Editing an antibody against a chagasin domain protein

Our target is a proteinase inhibitor I42 chagasin domain-containing protein from Rhodocyclales: MPHQRLASDIGQTCRIALPSYPGSGATWYVDSAHAPIRITLEETLPEAGRLRAGSQVFALIGDIAGDYELRFVLKRAWHKEIRNSRRIVLQVRQATLGGGGH

We start from this antibody Fv: VH: QVQLLESGGKLVKPGGSLRLSCAASGFTFGNRSMIWIRQAPGKGLEWISYINSNGSSKIYADSLMGRFTISRDNAKNSLYLQMNSLRTEDTAVYYCAREFYVIIGEIVGGIKLGHWGQGTLVTVSS VL: DIVMTQSPLSLPVTPGEPASISCRSSQSLLYNNGNNLLEWYLQKPGQSPQLLIYLASNRDSGVPDRFSGSGSGTDFTLKISRVEAEDAGVYYCMQSYKYPYTFGGGTKVEIK

Here is the predicted structure of the unmutated complex.
């Protein structure tokens, strides 16, 4: 099972692009508890020819510092069969204080 | 070819309301996130609102003080901005724009605002 | 909000001469993927803004190679190696690191 590690500041929009194949009828769903991470589908990008998958672009926004494990599954609506999955480890951190030096 | 055309800008009095439209063509509108940006006469650019592809996520600049609502009708390929309780400082040209994601594999490397409409002028004056 | 500061505010330039515009952010724009989330736009007189540079240094399609962007973190520069008459207008930097996206105050490039 592939996974990614991402880091973001509190409130920063962090984006992933999950490959999709519209002809299969399957789309990506969040399959894990994700509070306090806000997860929204931002765009669905079409396939570019036979060799390039389409994409579902998700925004991930964390308002509380911490490490979070998120799981996405590729499946058809109302079906239990999982065709693929992705694990995302998102580290939400305090923004680095910029020195306002004189 | 992508086209964005704003409309609905006019002269309104303070406290009034106005709805702006942005007609989109040349791409699958329902798959794309959209934004509004404004520019007061002789001033710089201000990002004001965002809406995702299906309208379930909306973000506003704090400067709007909750007075504006972004919405979309994907069947009509149209983006809207409902503006209420208008103030003289809302006088501006209003642009709609489309976000582009820089995607490499499963990584979104950044964004760019590659397509802007021509703008529609809203004047708020007594 | 991330404050974006441009300098100079006005830049008169003789055709054929170089131009340089500075943009500074109130916090680092360097994202966890190694990219600086900074864009440059040109607004020609009477027109809507057009994208020149994204990710601090990448020219958008069709942008002439006389335009170049550089910098990292909090300090960024747009350079025009040889200014042409069609380059006149107001240049804006914008950060896309987090919402709300914010623009610099603009630099008006005038051709002498």
């Amino acid at each position: 099972m592939p996974h990614q590690r991402l880091a973001s500041d509190i409130g920063q929009t962090c984006r992933i692009a999950l490959p999709s194949y519209p002809g299969s009828g399957a789309t990506w769903y969040v399959d894990s508890a994700h509070a306090p991470i806000r997860i929204t589908l931002e765009e669905t990008l079409p396939e570019a020819g036979r060799l390039r998958a389409g994409s579902q672009v998700f925004a991930l926004i964390g308002d509380i510092a911490g490490d979070y494990e998120l799981r996405f599954v590729l499946k058809r609506a109302w079906h239990k069969e999982i065709r693929n999955s992705r694990r995302i480890v998102l580290q939400v951190r305090q923004a680095t204080l910029g020195g306002g030096g004189h | 070819q992508v086209q964005l055309l704003e409309s609905g800008g006019k002269l309104v009095k303070p406290g009034g309301s106005l709805r702006l439209s942005c007609a989109a063509s040349g791409f699958t509108f329902g798959n794309r996130s959209m934004i509004w940006i404004r520019q007061a006469p002789g001033k710089g650019l201000e990002w004001i609102s965002y809406i995702n592809s299906n309208g379930s996520s909306k973000i506003y600049a704090d400067s709007l003080m909750g007075r504006f609502t972004i919405s979309r009708d994907n069947a009509k390929n149209s983006l809207y901005l409902q503006m209420n309780s208008l103030r003289t400082e809302d006088t501006a040209v209003y642009y709609c724009a489309r976000e582009f994601y820089v995607i490499i594999g499963e990584i979104v490397g950044g964004i760019k605002l590659g397509h802007w409409g021509q703008g529609t002028l809203v004047t708020v004056s007594s | 909000d991330i404050v974006m500061t441009q300098s100079p505010l006005s830049l008169p330039v003789t055709p054929g001469e170089p131009a340089s515009i500075s943009c500074r952010s109130s916090q680092s724009l360097l994202y966890n993927n190694g990219n600086n989330l900074l864009e440059w736009y040109l607004q020609k007189p009477g027109q809507s803004p057009q994208l020149l540079i994204y990710l601090a240094s990448n020219r958008d399609s069709g942008v002439p190679d006389r335009f170049s962007g550089s910098g990292s973190g909090t300090d960024f520069t747009l350079k025009i190696s040889r200014v042409e008459a069609e380059d006149a207008g107001v240049y804006y930097c914008m950060q896309s690191y987090k919402y709300p996206y914010t623009f610099g105050g603009g630099t008006k490039v005038e051709i002498k």

The site lies mostly on strands, taking in Arg15 to Ala17 and Leu41 to Leu45, along with a loop around Gln12. Antibody residues carry H: or L: for the heavy or light chain and are numbered sequentially along each; residues without a prefix are the target's. Every structure here is a computer model, and every effect on binding is predicted from those models rather than measured.

We begin with H:E106L. H:Glu106 has a backbone hydrogen bond with Ala17, rests against Pro19 and forms a salt bridge with Arg86. The edit is predicted to boost binding, so we carry it forward. Leucine keeps the backbone bond and still lies against Arg86, which suggests that a nonpolar side chain serves better here than the charge pair.

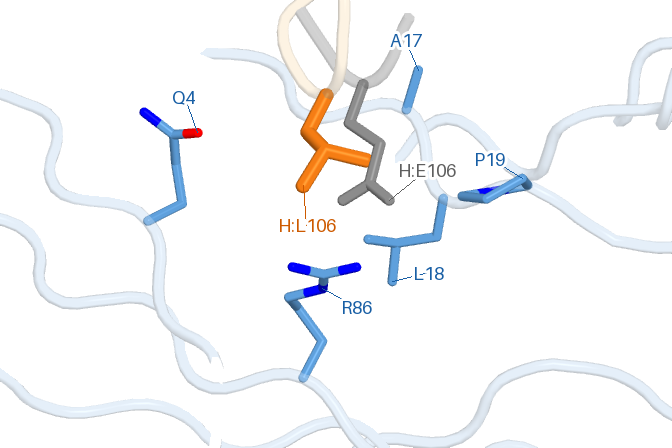
H:E106L near Ala17, Pro19 and Arg86, with the old side chain gray, the new one orange and the target blue. Each close-up shows one of several predicted models, with close polar atoms joined by dashes; the description keeps to bonds found in a majority of the models.

Next comes H:S57M+H:V108I. H:Ser57 grazes Thr40 and Glu42, while H:Val108 pairs its backbone with Arg15 and contacts Val57. Against the best design so far, the pair is predicted to be harmful. The model cannot place this antibody reliably, and we cannot say which edit is responsible.

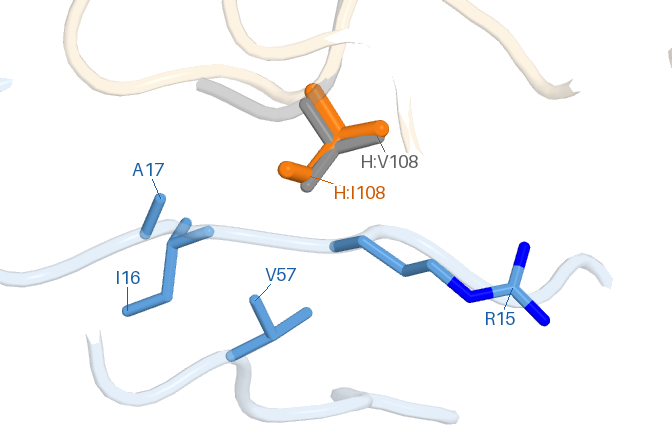
H:V108I near Arg15, Ala17 and Val57.

H:R32Y replaces an arginine that forms a salt bridge with Glu43. It is predicted to diminish binding. No dependable structure emerges, but losing a positive charge beside a glutamate is a plausible cost.

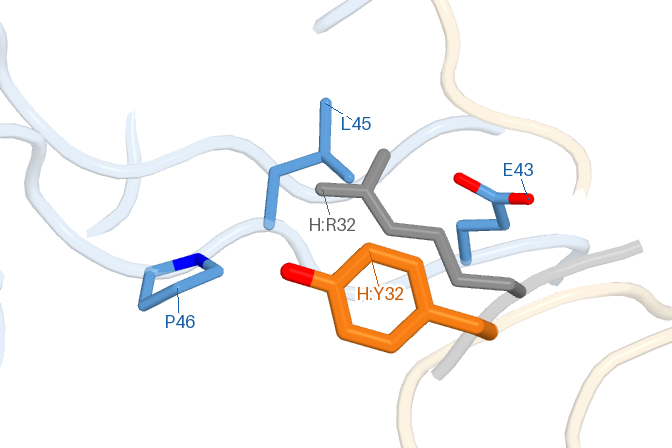
H:R32Y near Glu43 and Leu45.

In H:R32Y+L:K98Q, the same arginine goes together with L:Lys98, which is salt-bridged to Asp9. This is predicted to be very harmful, and the binding mode is uncertain. Since the drop exceeds that of H:R32Y alone, removing the lysine probably adds a cost of its own.

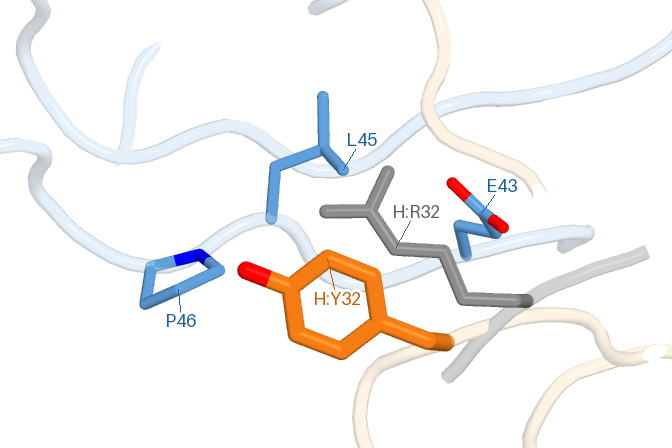
H:R32Y, from the paired design, near Glu43 and Leu45.

Now consider H:I107Y+L:Y99S. H:Ile107 sits against Gln4 and Leu6, and L:Tyr99 hydrogen-bonds to Arg15. Together the edits are predicted to diminish binding. Without a trustworthy model, we cannot separate possible crowding by the new ring from loss of the old hydrogen bond.

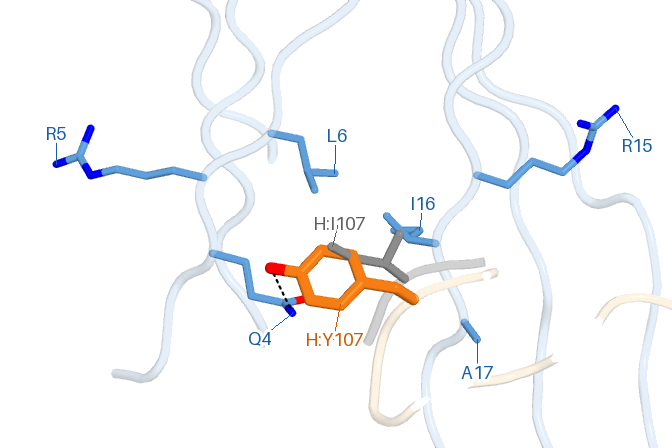
H:I107Y near Gln4 and Leu6.

H:S33N changes a serine that hydrogen-bonds to Glu43 through both backbone and side chain. Predicted binding falls sharply. The complex is not modelled with confidence, though one reading is that this close approach to the strand leaves room only for a small residue.

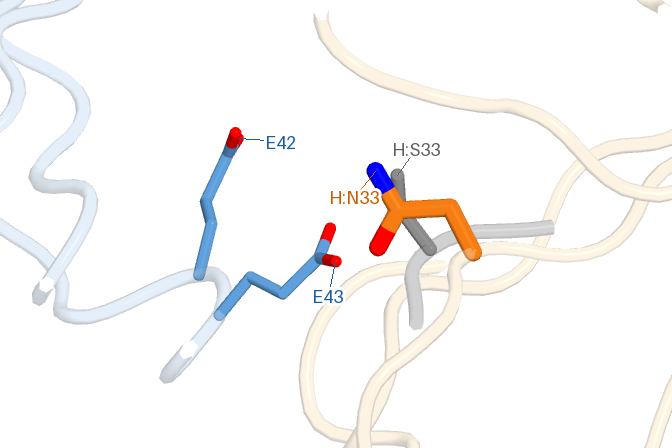
H:S33N near Glu42 and Glu43.

With H:L106D we revisit the leucine that touches Arg86 and shares a backbone bond with Ala17. Aspartate is predicted to diminish binding greatly, and yields no reliable placement. Both acids thus fare worse than leucine, suggesting that this spot rewards nonpolar surface despite the nearby arginine.

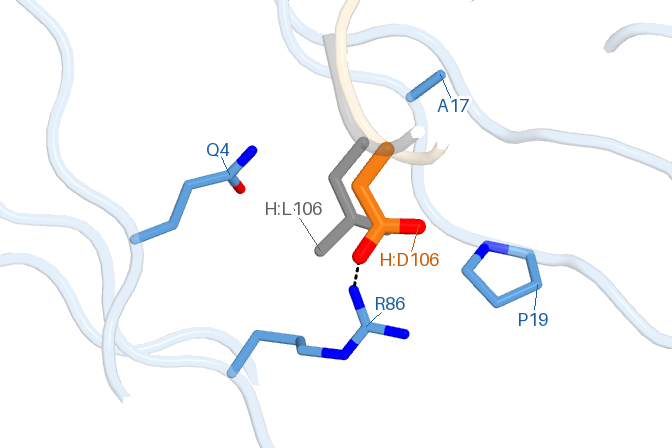
H:L106D near Ala17, Pro19 and Arg86.

We turn to L:Y31H+L:N32S. L:Tyr31 only brushes Gln12, Cys14 and Arg15; L:Asn32 contacts Leu6 and hydrogen-bonds to the Ala7 backbone. The combination is predicted to be harmful. Serine keeps that bond but loses Leu6, and histidine makes only glancing contact, so the smaller pair may cover the surface less well.

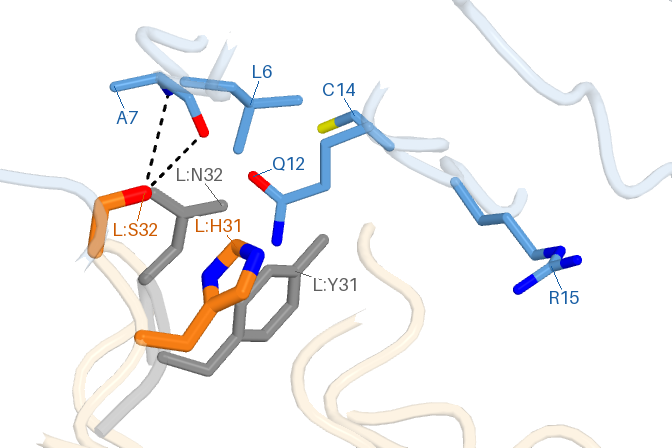
L:Y31H+L:N32S near Leu6, Ala7 and Gln12.

L:Y99R replaces the tyrosine that hydrogen-bonds to Arg15. The prediction is for diminished binding, with no convincing arrangement of the complex. Both replacements tried here remove the tyrosine hydroxyl, and this one may also repel Arg15.

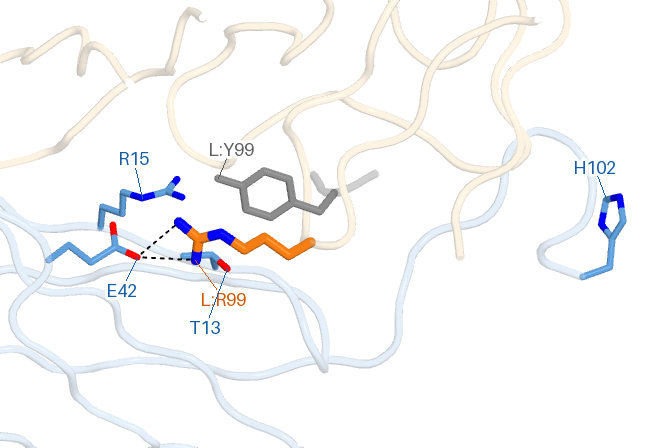
L:Y99R near Thr13, Arg15 and Glu42.

H:Y101R alters a ring that lies against Arg15, Glu42, Glu43 and Val57 and hydrogen-bonds to the first two. It is predicted to be severely harmful. We have no firm structure to inspect, but a flexible, positive side chain probably cannot replace a flat ring that fits among both charges.

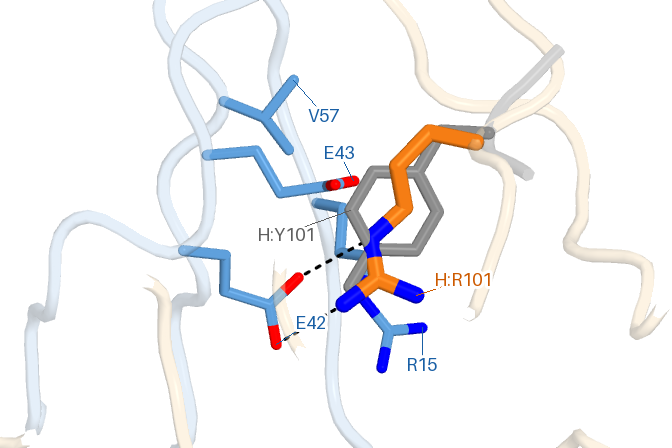
H:Y101R near Arg15, Glu42, Glu43 and Val57.

H:V108Y enlarges the valine that touches Arg15 and Val57 and pairs with the Arg15 backbone. This design is predicted to diminish binding. Tyrosine hydrogen-bonds to Arg15 and reaches Ile16, but the backbone pairing disappears, as does that of H:Leu106 with Ala17. The extra bulk seems to lift the loop off the strand.

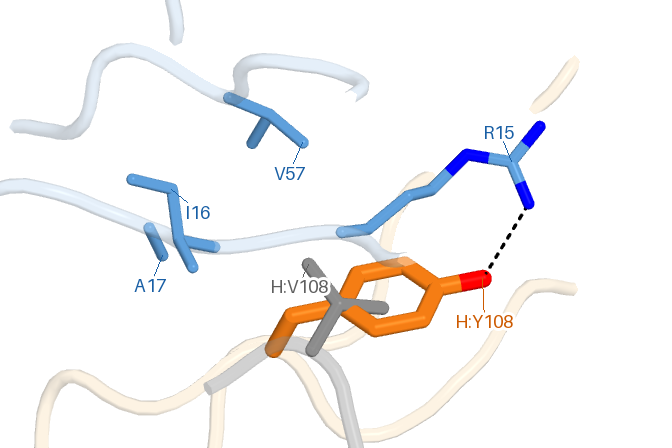
H:V108Y near Arg15, Ile16 and Ala17.

Next is H:Y50K, at a tyrosine that hydrogen-bonds to Glu42. The edit is predicted to be helpful, and it joins H:E106L in the best design so far. Lysine forms a salt bridge with Glu42, apparently worth more than the cost of approaching Arg15 and losing a hydrogen bond between H:Ser33 and Glu43.

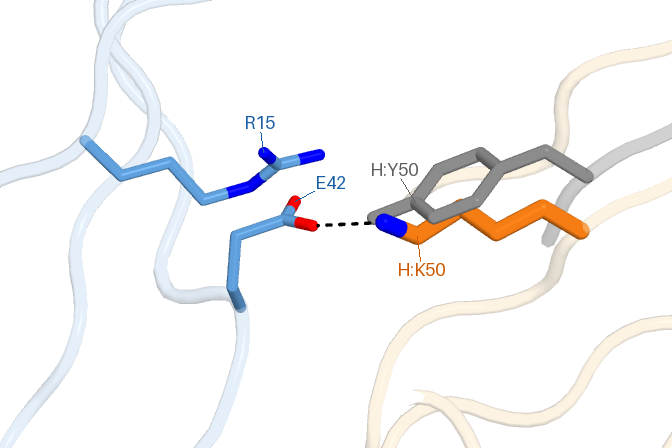
H:Y50K near Arg15 and Glu42.

On that background we try H:S57R+L:N32Y. The serine has only slight contact with Thr40 and Glu42; the asparagine touches Leu6 and bonds to the Ala7 backbone. The pair is predicted to boost binding, and both edits stay. Arginine, though close to Arg15, forms a salt bridge with Glu42, hydrogen-bonds to Thr13 and lies against Ile61. Tyrosine gives up the hydrogen bond and covers Leu6 and Ala7. Either edit, or both, could explain the gain.

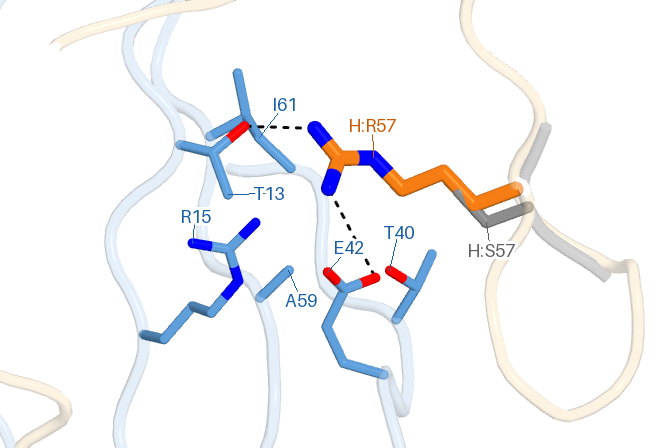
H:S57R near Thr13, Arg15, Glu42 and Ile61.

H:S33R+H:N52K changes the serine whose backbone bonds to Glu43 and an asparagine that touches Glu42 and bonds to the Leu41 backbone. It is predicted to diminish binding substantially. Arginine makes a salt bridge with Glu43 and lysine with Glu42, yet the antibody shifts, and the old hydrogen bonds vanish along with the H:Arg32 salt bridge. These long side chains probably do not fit so near the strand.

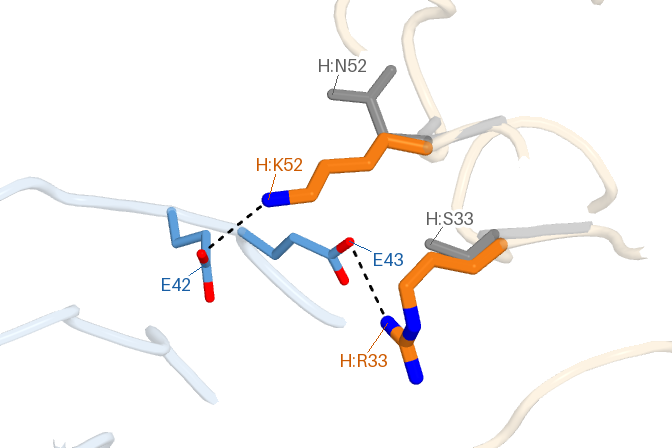
H:S33R+H:N52K near Glu42 and Glu43, with the old binder laid onto the new pose.

Now H:V108I appears alone, at the valine that rests on Arg15 and pairs with its backbone. It is predicted to be very harmful. Isoleucine touches Arg15, Ala17 and Val57 but loses the backbone bond, as tyrosine did. Even one added carbon seems too much here.

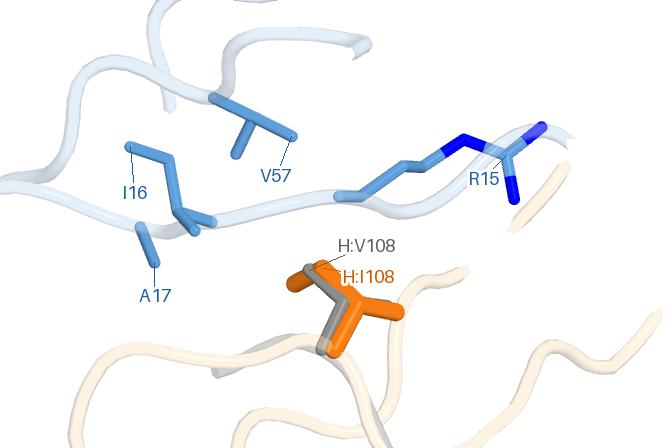
H:V108I near Arg15, Ala17 and Val57.

H:N31V replaces an asparagine lying against Thr44. It is predicted to be harmless, with no clear benefit, so we keep asparagine. Valine makes the same contact, suggesting some tolerance at this position.

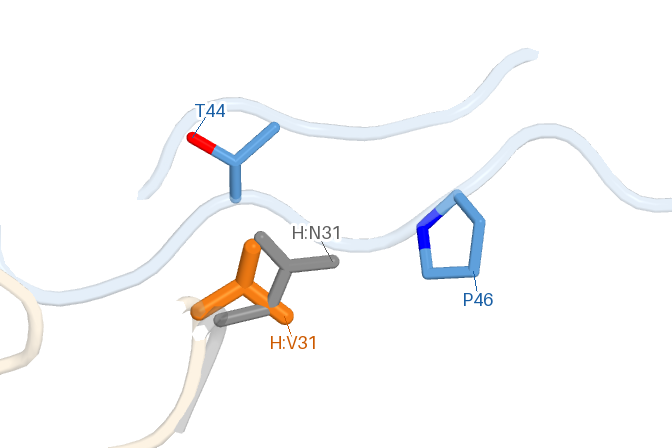
H:N31V near Thr44 and Pro46.

We return to H:R32Y on the updated background, where the arginine still forms its salt bridge with Glu43. Once more, the edit is predicted to diminish binding. Tyrosine rests against Glu43 without pairing with its charge, while H:Ile107 leaves Gln4 and Leu6, and H:Val108 loses its backbone bond. The cost may therefore extend beyond the edited residue.

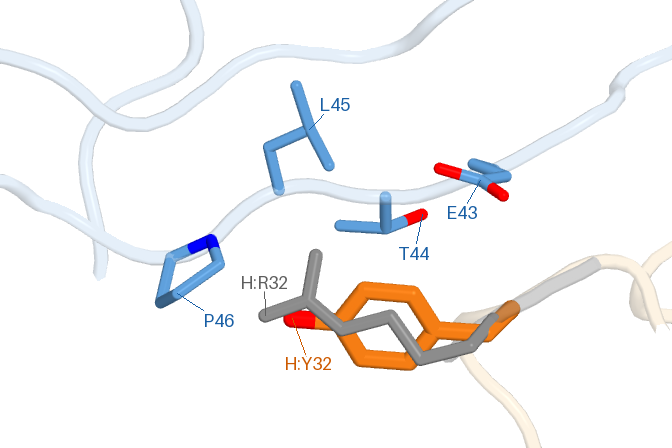
H:R32Y near Glu43, Thr44 and Leu45.

Then comes H:S53L+L:K98R. H:Ser53 touches Glu43 and bonds to the Glu42 backbone through its own backbone and hydroxyl; L:Lys98, in the current model, just skims Gln12. The pair is predicted to be helpful and is kept. Leucine preserves the backbone pairing and spreads over Leu41, Glu42 and Glu43, while arginine lies against Gln12 and bonds to the Ile10 backbone. H:Arg32 trades its salt bridge for a hydrogen bond to the Thr44 backbone. Fuller contact may explain the gain, though we cannot credit either edit alone.

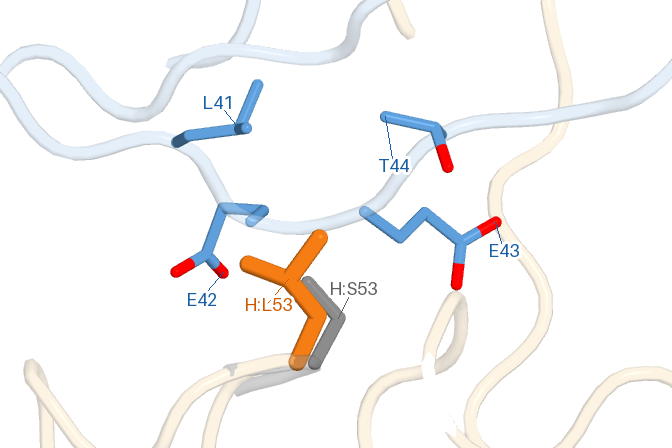
H:S53L near Leu41, Glu42 and Glu43.

That design is the best overall, combining H:Y50K+H:S53L+H:S57R+H:E106L+L:N32Y+L:K98R. Its interface is modelled with confidence, and it is predicted to bind far better than the start: VH: QVQLLESGGKLVKPGGSLRLSCAASGFTFGNRSMIWIRQAPGKGLEWISKINLNGSRKIYADSLMGRFTISRDNAKNSLYLQMNSLRTEDTAVYYCAREFYVIIGLIVGGIKLGHWGQGTLVTVSS VL: DIVMTQSPLSLPVTPGEPASISCRSSQSLLYYNGNNLLEWYLQKPGQSPQLLIYLASNRDSGVPDRFSGSGSGTDFTLKISRVEAEDAGVYYCMQSYRYPYTFGGGTKVEIK

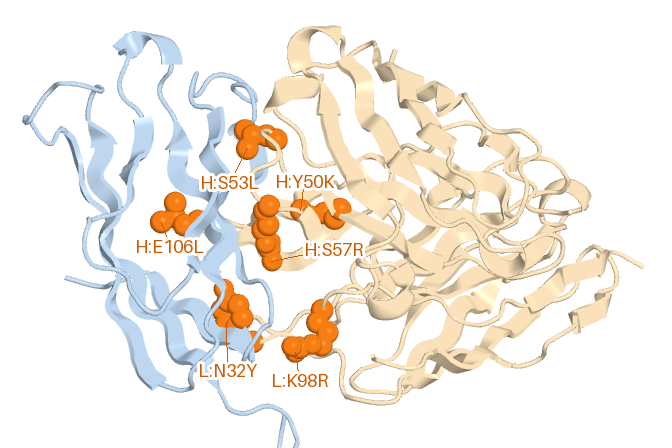
The final complex, with the target pale blue, the antibody pale orange and the changed side chains as orange spheres.

So what does this target want? The predictions favor backbone pairing along two strands: H:Leu106 and H:Val108 with Ala17 and Arg15, and H:Asn31 and H:Leu53 with Thr44 and Glu42. They favor a nonpolar side chain at H:106, nothing larger than valine at H:108, and a small residue at H:33. Between the strands, they favor keeping H:Tyr101 and L:Tyr99 and offering Glu42 a positive charge from H:50, and perhaps H:57.

Around that core, the favored design keeps H:Arg32 beside Glu43, a positive residue at L:98, and broad contact with Leu6 from H:Ile107 and L:Tyr32, although the evidence for these last three comes from paired edits. The predictions argue against an acid at H:106, tyrosine at H:32, arginine in place of the central tyrosines, and any added bulk or salt bridge that comes at the price of close backbone contact.